The binder covered a largely helical surface of Structural protein 2. Two helical stretches and a nearby loop presented a patch of nonpolar side chains, bordered by charged and mostly acidic residues.

Target sequence: MKKEDFKFDFKALERMEDNGIYFGDLNERDYHSLALFFWACSPKYTLDEILGALIGGLLPVTVAELMEQLVDETKKAIALTAKK

Starting binder, a 74-residue minibinder: SNSRRRREREEKIREVAEYLAYAYKFKQRVRADPELANDPDVRKLVRYPGQLYRFLVRRYDIDPARVRRAARRQ

Computed backbone of the complex, before any changes:
């Protein structure tokens, strides 16, 4: 399982919304909630693979690292909108 | 050490608060500009910072006053 296979971008946000997941309400104490979050960020892996890696402590990324990606994505999108 | 960990946490909090202030200013500009307010892609950008704001404030225990101060800009 590779770190670069996880991306928290607008596509991940769409996958979350399509599955009724709102990252603003993410419960980091609930493994199922966490697994769905990481799964939405990883189109390459199944939910079962993600859950197994989460329980085993084998995920190559943290929530904080993925949130930094979304911060960067939103900053870039805002900048492009302001420049047009 | 506790001192290093505390400094790293405070630096991260400041960085996040500055981003949240930047996003807040963008939201205010969208409110004032009907062309931006009616653009579906812009509406998504306004909505996602709101979700991100809630999570980051909770995750890092950010004082809302820090966000407001950063938004004012000197």

The binder's third helix ran across this patch, with its first helix alongside. All structures and binding outcomes here were computer predictions, not measurements. Each variant was compared with the baseline, the best design up to that point.

## Variant 1: V42I

With V42I, predicted affinity fell sharply. Binder Val42, in helix 3, had only grazed target Thr81, and the variant could not be placed reliably on the target. So slight a contact did not explain the loss.

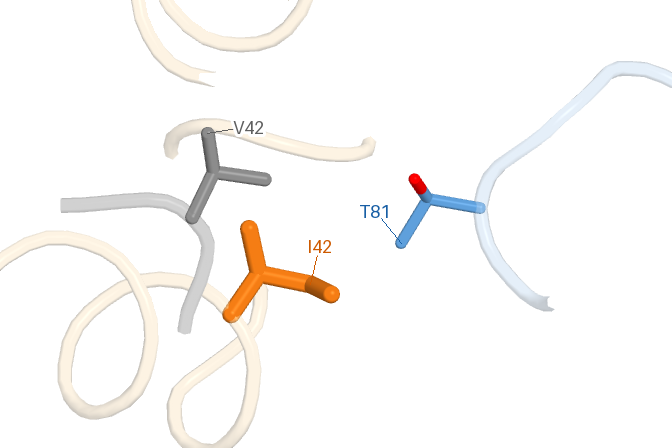
V42I near target Thr81, with the old side chain gray, the new one orange and target residues blue. In every panel, a dashed line is a polar contact in that particular model; a bond that most other predictions lack is treated as absent in the text.

## Variant 2: F55M and L56G

Together, F55M and L56G made predicted binding much stronger and set a new baseline. In helix 3, binder Phe55 had rested on target Leu26, Val63 and Met67. The flexible methionine gave up Val63 but added Phe23 and Glu28. Binder Leu56 had brushed target Val71, whereas glycine brushed Met67. Removing that side chain may have let the helices settle differently, since binder Tyr19 now reached target Met67, but neither substitution was tested alone.

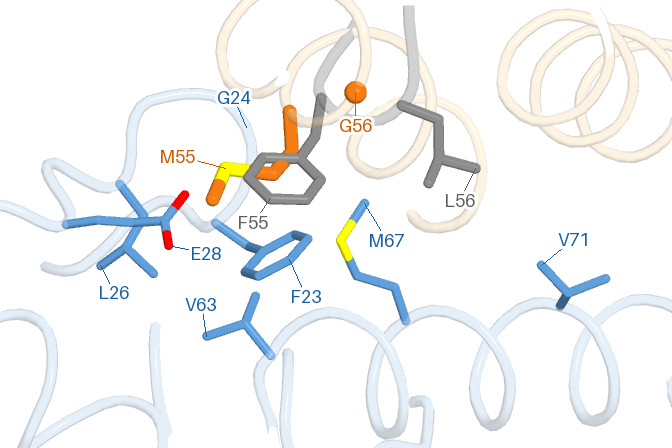
F55M and L56G with target Phe23, Leu26, Glu28, Val63, Met67 and Val71.

## Variant 3: E18Q and L52A

The calculation strongly disfavored E18Q with L52A, and no dependable binding arrangement emerged. Binder Glu18, in helix 1, had scarcely met target Lys75, while Leu52, in helix 3, lay against target Met67, Leu70 and Val71. Alanine probably left this nonpolar surface unfilled, although the glutamine may also have contributed.

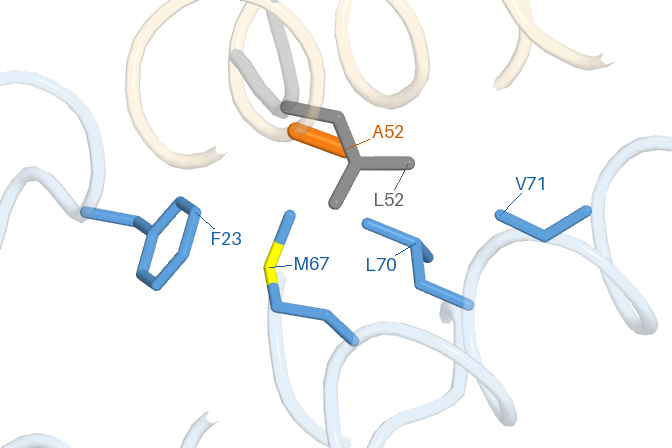
L52A with target Phe23, Met67, Leu70 and Val71.

## Variant 4: Y22L and F26L

Predicted binding was weaker with Y22L and F26L, both in helix 1. Binder Leu22 kept the tyrosine's contacts with target Lys75 and Ile78. Binder Leu26 held target Ala77 and Ile78 but traded Phe10 for Thr74. The loss of a ring-to-ring contact was one plausible cost.

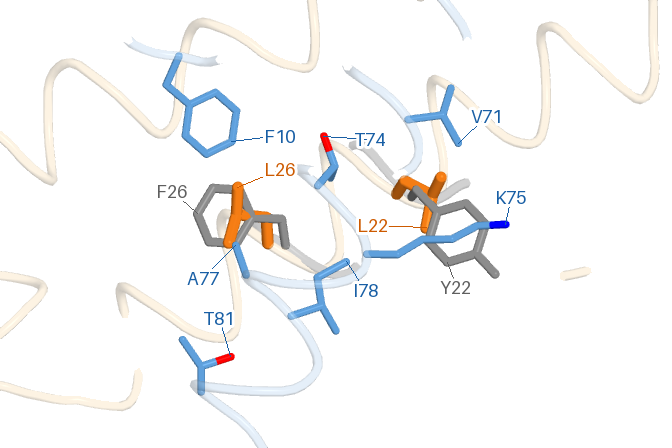
Y22L and F26L with target Phe10, Thr74, Lys75, Ala77 and Ile78.

## Variant 5: F26L

F26L alone was expected to hurt badly. Of the phenylalanine's target partners, Phe10, Ala77 and Ile78, leucine retained only Ile78, suggesting that the broad ring was needed to span them. The previous pair had fared less poorly, so Y22L seemed to soften the damage.

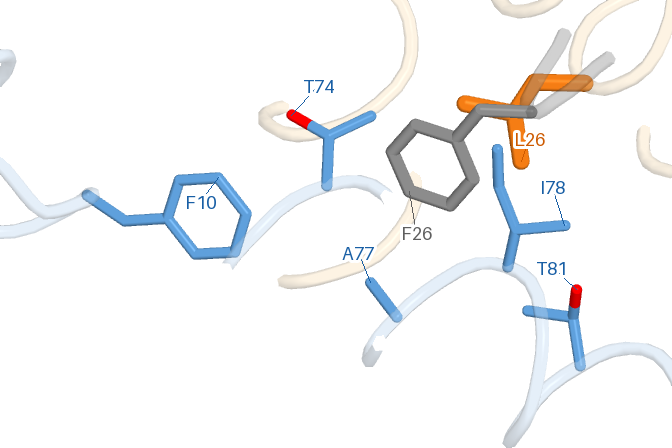
F26L with target Phe10, Ala77 and Ile78.

## Variant 6: Q51Y

Q51Y lowered predicted affinity steeply and left the binder's placement uncertain. Binder Gln51, in helix 3, had hydrogen-bonded to target Glu17 and the backbone of Phe23 and Gly24, while resting against target Tyr22. A slender amide can both donate and accept hydrogen bonds, and a bulky ring probably could not reproduce that network.

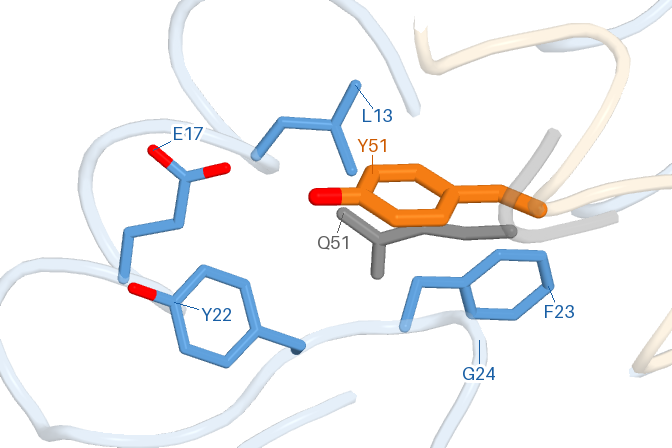
Q51Y with target Glu17, Tyr22, Phe23 and Gly24.

## Variant 7: L52D and M55I

Combining L52D with M55I was strongly disfavored by the calculation, which found no convincing complex. Aspartate put a charge where binder Leu52 had met target Met67, Leu70 and Val71, and burying a charge is usually costly. Isoleucine, branched near the backbone, may also have lacked methionine's reach toward target Phe23 and Leu26.

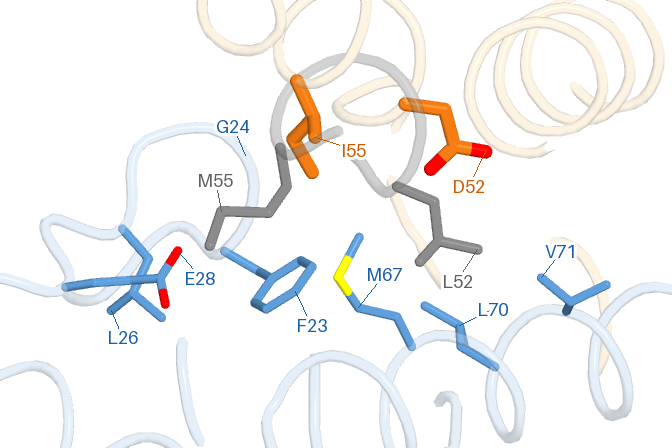
L52D and M55I, laid onto the earlier design's pose, with target Phe23, Leu26, Met67, Leu70 and Val71.

## Variant 8: M55F and R73E

Predicted affinity rose with M55F and R73E, and both were carried forward. The restored binder Phe55 kept all of methionine's partners and added target Gly24 and Val63, consistent with a more complete fit. Binder residue 73, in helix 4, had no lasting target contact before or after, so its share was unknown. The result hinted that Gly56 lay behind the gain in variant 2.

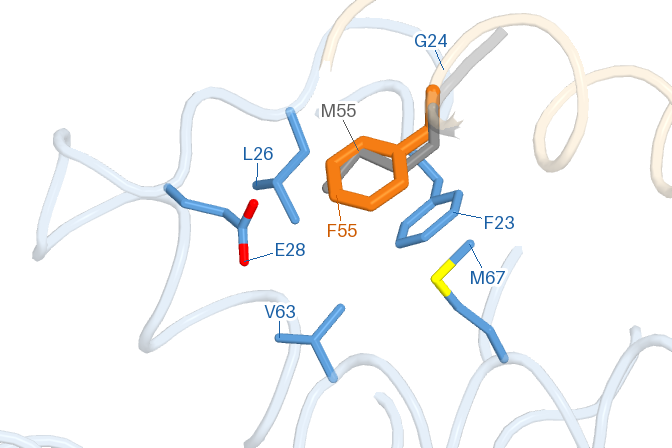
M55F with target Phe23, Gly24, Leu26, Glu28, Val63 and Met67.

## Variant 9: D41E

D41E was expected to help and joined the baseline. Neither side chain at this helix 3 position touched the target consistently, so contacts offered no explanation. Glutamate generally suits helices better than aspartate and may have steadied the binder.

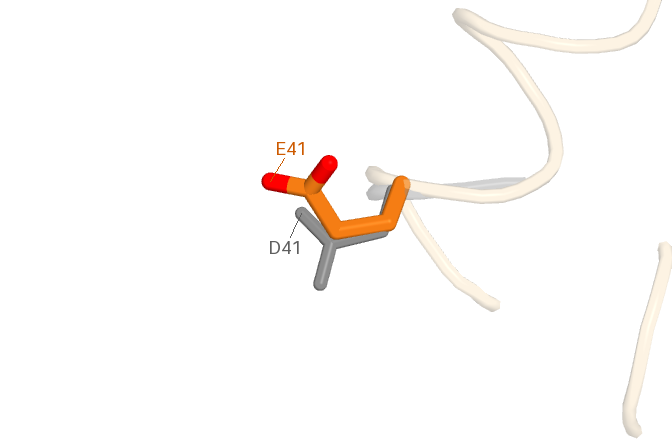
D41E, with no target residue close enough to be drawn.

## Variant 10: L52V

L52V made predicted binding far weaker. The shorter valine kept target Met67 but lost Leu70 and Val71. This single substitution supported what the alanine and aspartate variants had suggested: binder position 52 seemed to need both nonpolar character and leucine's length.

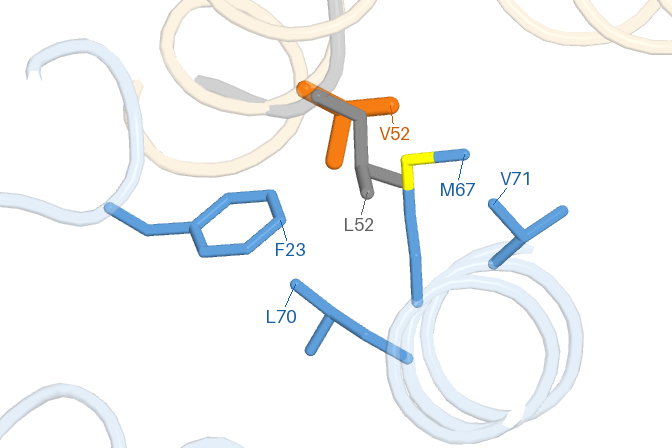
L52V with target Met67, Leu70 and Val71.

## Variant 11: L36P and F55Y

Predicted affinity dropped heavily with L36P and F55Y, and no trustworthy pose remained. Binder Leu36 had leaned on target Thr81 from helix 2, which proline could have distorted. Tyrosine added a hydroxyl to the ring lying among target Phe23, Leu26, Val63 and Met67, perhaps without room or a polar partner. Either could have been responsible.

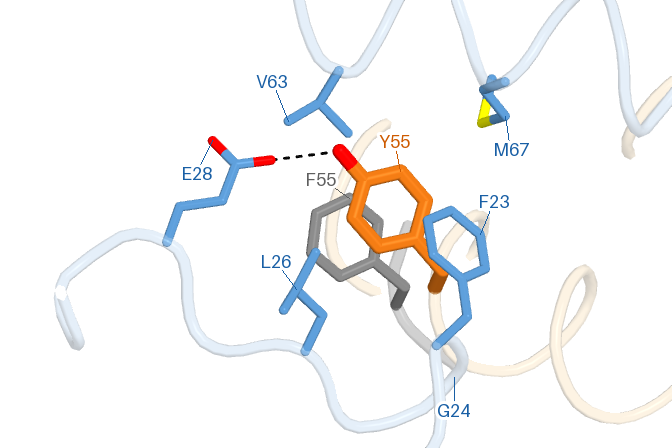
F55Y with target Phe23, Leu26, Val63 and Met67.

## Variant 12: K44M

The calculation disfavored K44M by a wide margin. Binder Lys44, in helix 3, had formed a salt bridge with target Glu14. Methionine lay against Glu14 and Phe10 but could not pair with the charge, and the added packing apparently did not compensate.

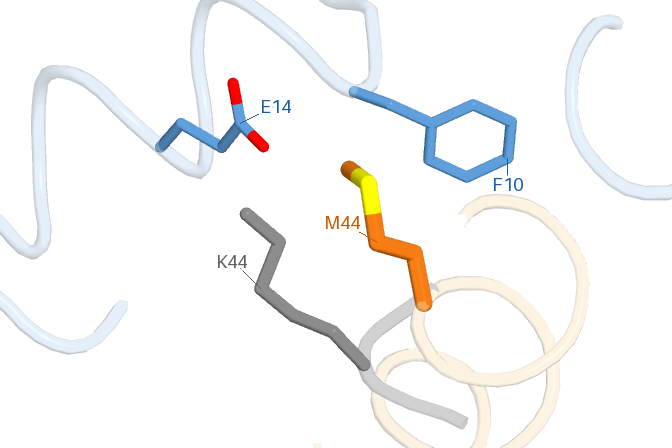
K44M with target Phe10 and Glu14.

## Variant 13: Q51N and F55N

Q51N with F55N was expected to hurt severely, and the binding geometry became unreliable. At binder position 51, an amide one carbon shorter may have fallen short of target Glu17 and the loop backbone. At 55, a small polar group replaced the ring covering target Leu26, Val63 and Met67. The two effects could not be separated.

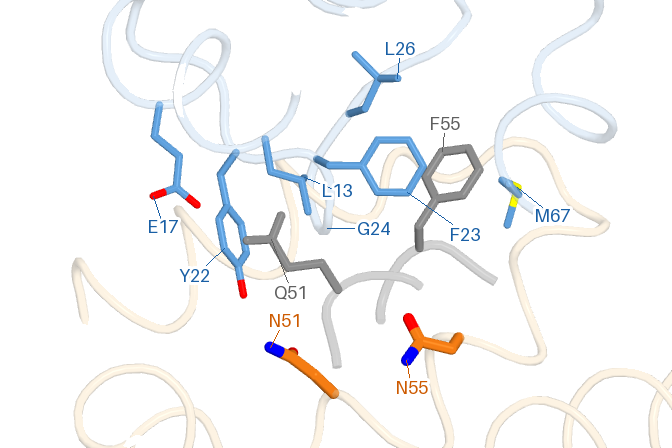
Q51N and F55N, laid onto the earlier design's pose, with target Glu17, Phe23, Gly24, Leu26 and Met67.

## Variant 14: R59H

Under R59H, predicted affinity fell. Binder Arg59, in helix 3, had made a salt bridge with target Glu28. Histidine still touched and hydrogen-bonded to that residue but is mostly uncharged, which likely made it a poorer partner.

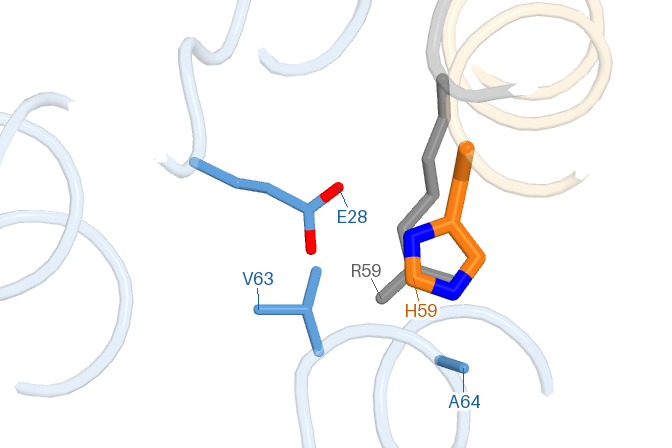
R59H with target Glu28, Val63 and Ala64.

## Variant 15: P49L

P49L was favored by the calculation and became part of the baseline. Binder Pro49 had contacted target Phe10 and Thr74, while leucine contacted Thr74 and Ile78. It plausibly filled this surface better and, by restoring a backbone hydrogen-bond donor, may have regularized helix 3. Binder Lys12 also regained a salt bridge to target Glu68, but that had happened in variant 10 too, making it a doubtful explanation.

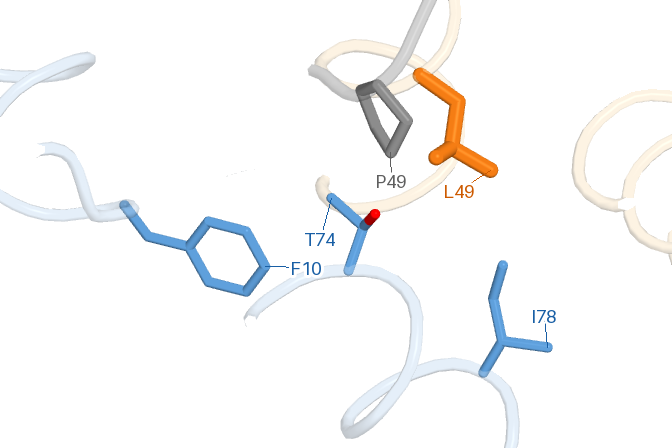
P49L with target Phe10, Thr74 and Ile78.

## Variant 16: R54F

R54F weakened predicted binding. Like binder Arg54 in helix 3, phenylalanine sat against target Gly24, but the salt bridge to target Asp25 was gone, as was the hydrogen bond from binder Gln51 to target Glu17. This acidic edge seemed to prefer a positive charge.

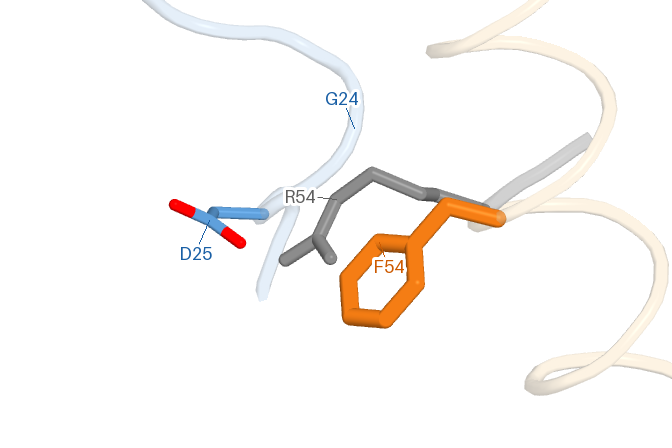
R54F with target Gly24 and Asp25.

## Variant 17: L36A

Predicted affinity was far lower with L36A. Binder Leu36 had only skimmed target Thr81, and alanine made no consistent contact. More distant contacts shifted, with binder Tyr19 losing target Val71 and Thr74. The leucine may therefore have supported the binder's own shape, which would also fit the proline variant.

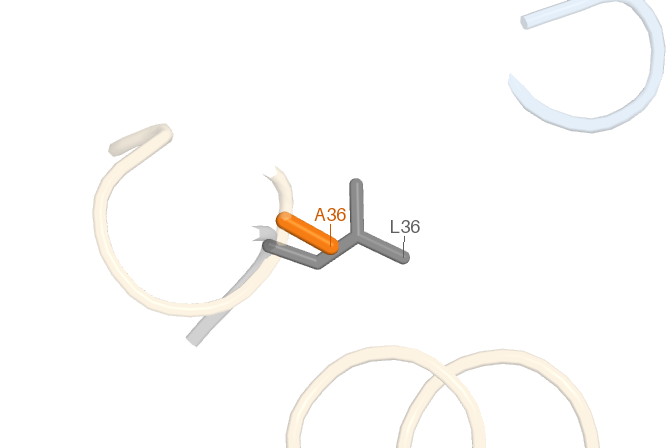
L36A, with the old binder laid onto the new pose and no target residue close enough to be drawn.

## Variant 18: Y19S and R47A

Y19S together with R47A was expected to hurt. In helix 1, serine kept binder Tyr19's contact with target Val71 but lost Lys75 and the hydrogen bond to Thr74. In helix 3, alanine removed binder Arg47's salt bridge to target Glu17. Either loss could have mattered.

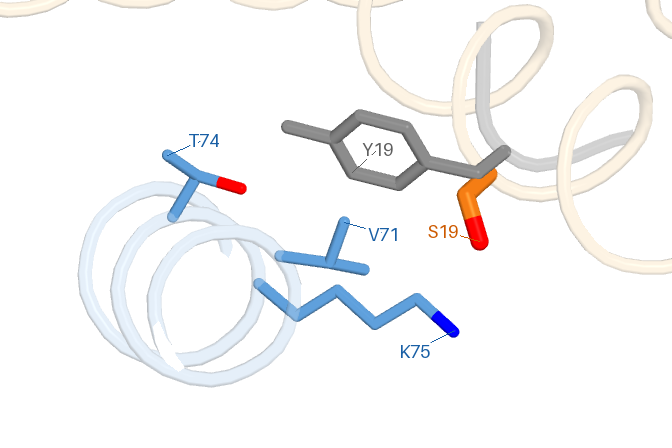
Y19S with target Val71, Thr74 and Lys75.

## Variant 19: R58K

R58K left predicted binding essentially unchanged, and the baseline stood. Binder Arg58, in helix 3, had hydrogen-bonded to the backbone of target Gly24 and Leu26 and rested on Asp25. Lysine kept only the Leu26 bond, which, with the retained charge, was apparently enough.

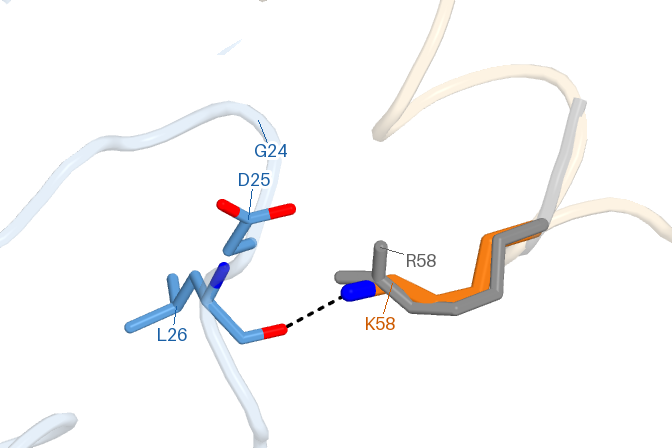
R58K with target Gly24, Asp25 and Leu26.

## The final design

The best design was variant 15, which carried D41E, P49L, L56G and R73E, with position 55 back at phenylalanine. Its interface was modelled with confidence, and its predicted binding was much stronger than that of the starting binder.

Final sequence: SNSRRRREREEKIREVAEYLAYAYKFKQRVRADPELANDPEVRKLVRYLGQLYRFGVRRYDIDPARVRRAAREQ

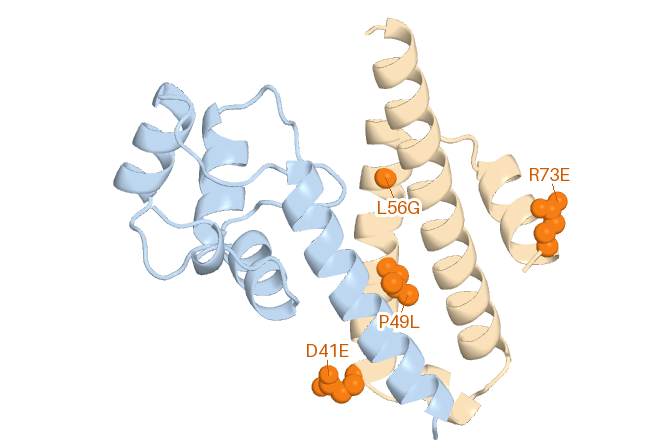
The final complex, with the target pale blue, the binder pale orange and side chains that differ from the start as orange spheres.

## What the target wanted

The predictions favored large nonpolar side chains at the center: binder Leu52 on target Met67 and Leu70, Phe55 among target Phe23, Leu26, Val63 and Met67, and Leu49 and Phe26 against target Ile78. Glycine at binder position 56 accompanied the largest gain, though it was never tested alone.

Around that center, they favored binder Gln51 for hydrogen bonds to target Glu17 and the loop backbone, and positive charges at binder positions 44, 54 and 59, facing target Glu14, Asp25 and Glu28. Arginine or lysine served at 58. Binder Tyr19 and Arg47 appeared worth keeping, but were changed only together. Away from the main contacts, the predictions preferred binder Leu36, Glu41 and Val42.

The changes to avoid, by these predictions, were shrinking binder residues 26, 36 or 52, putting a bulky ring at 51, removing the positive charges along the rim and, on evidence from paired substitutions only, introducing polar groups at 52 or 55.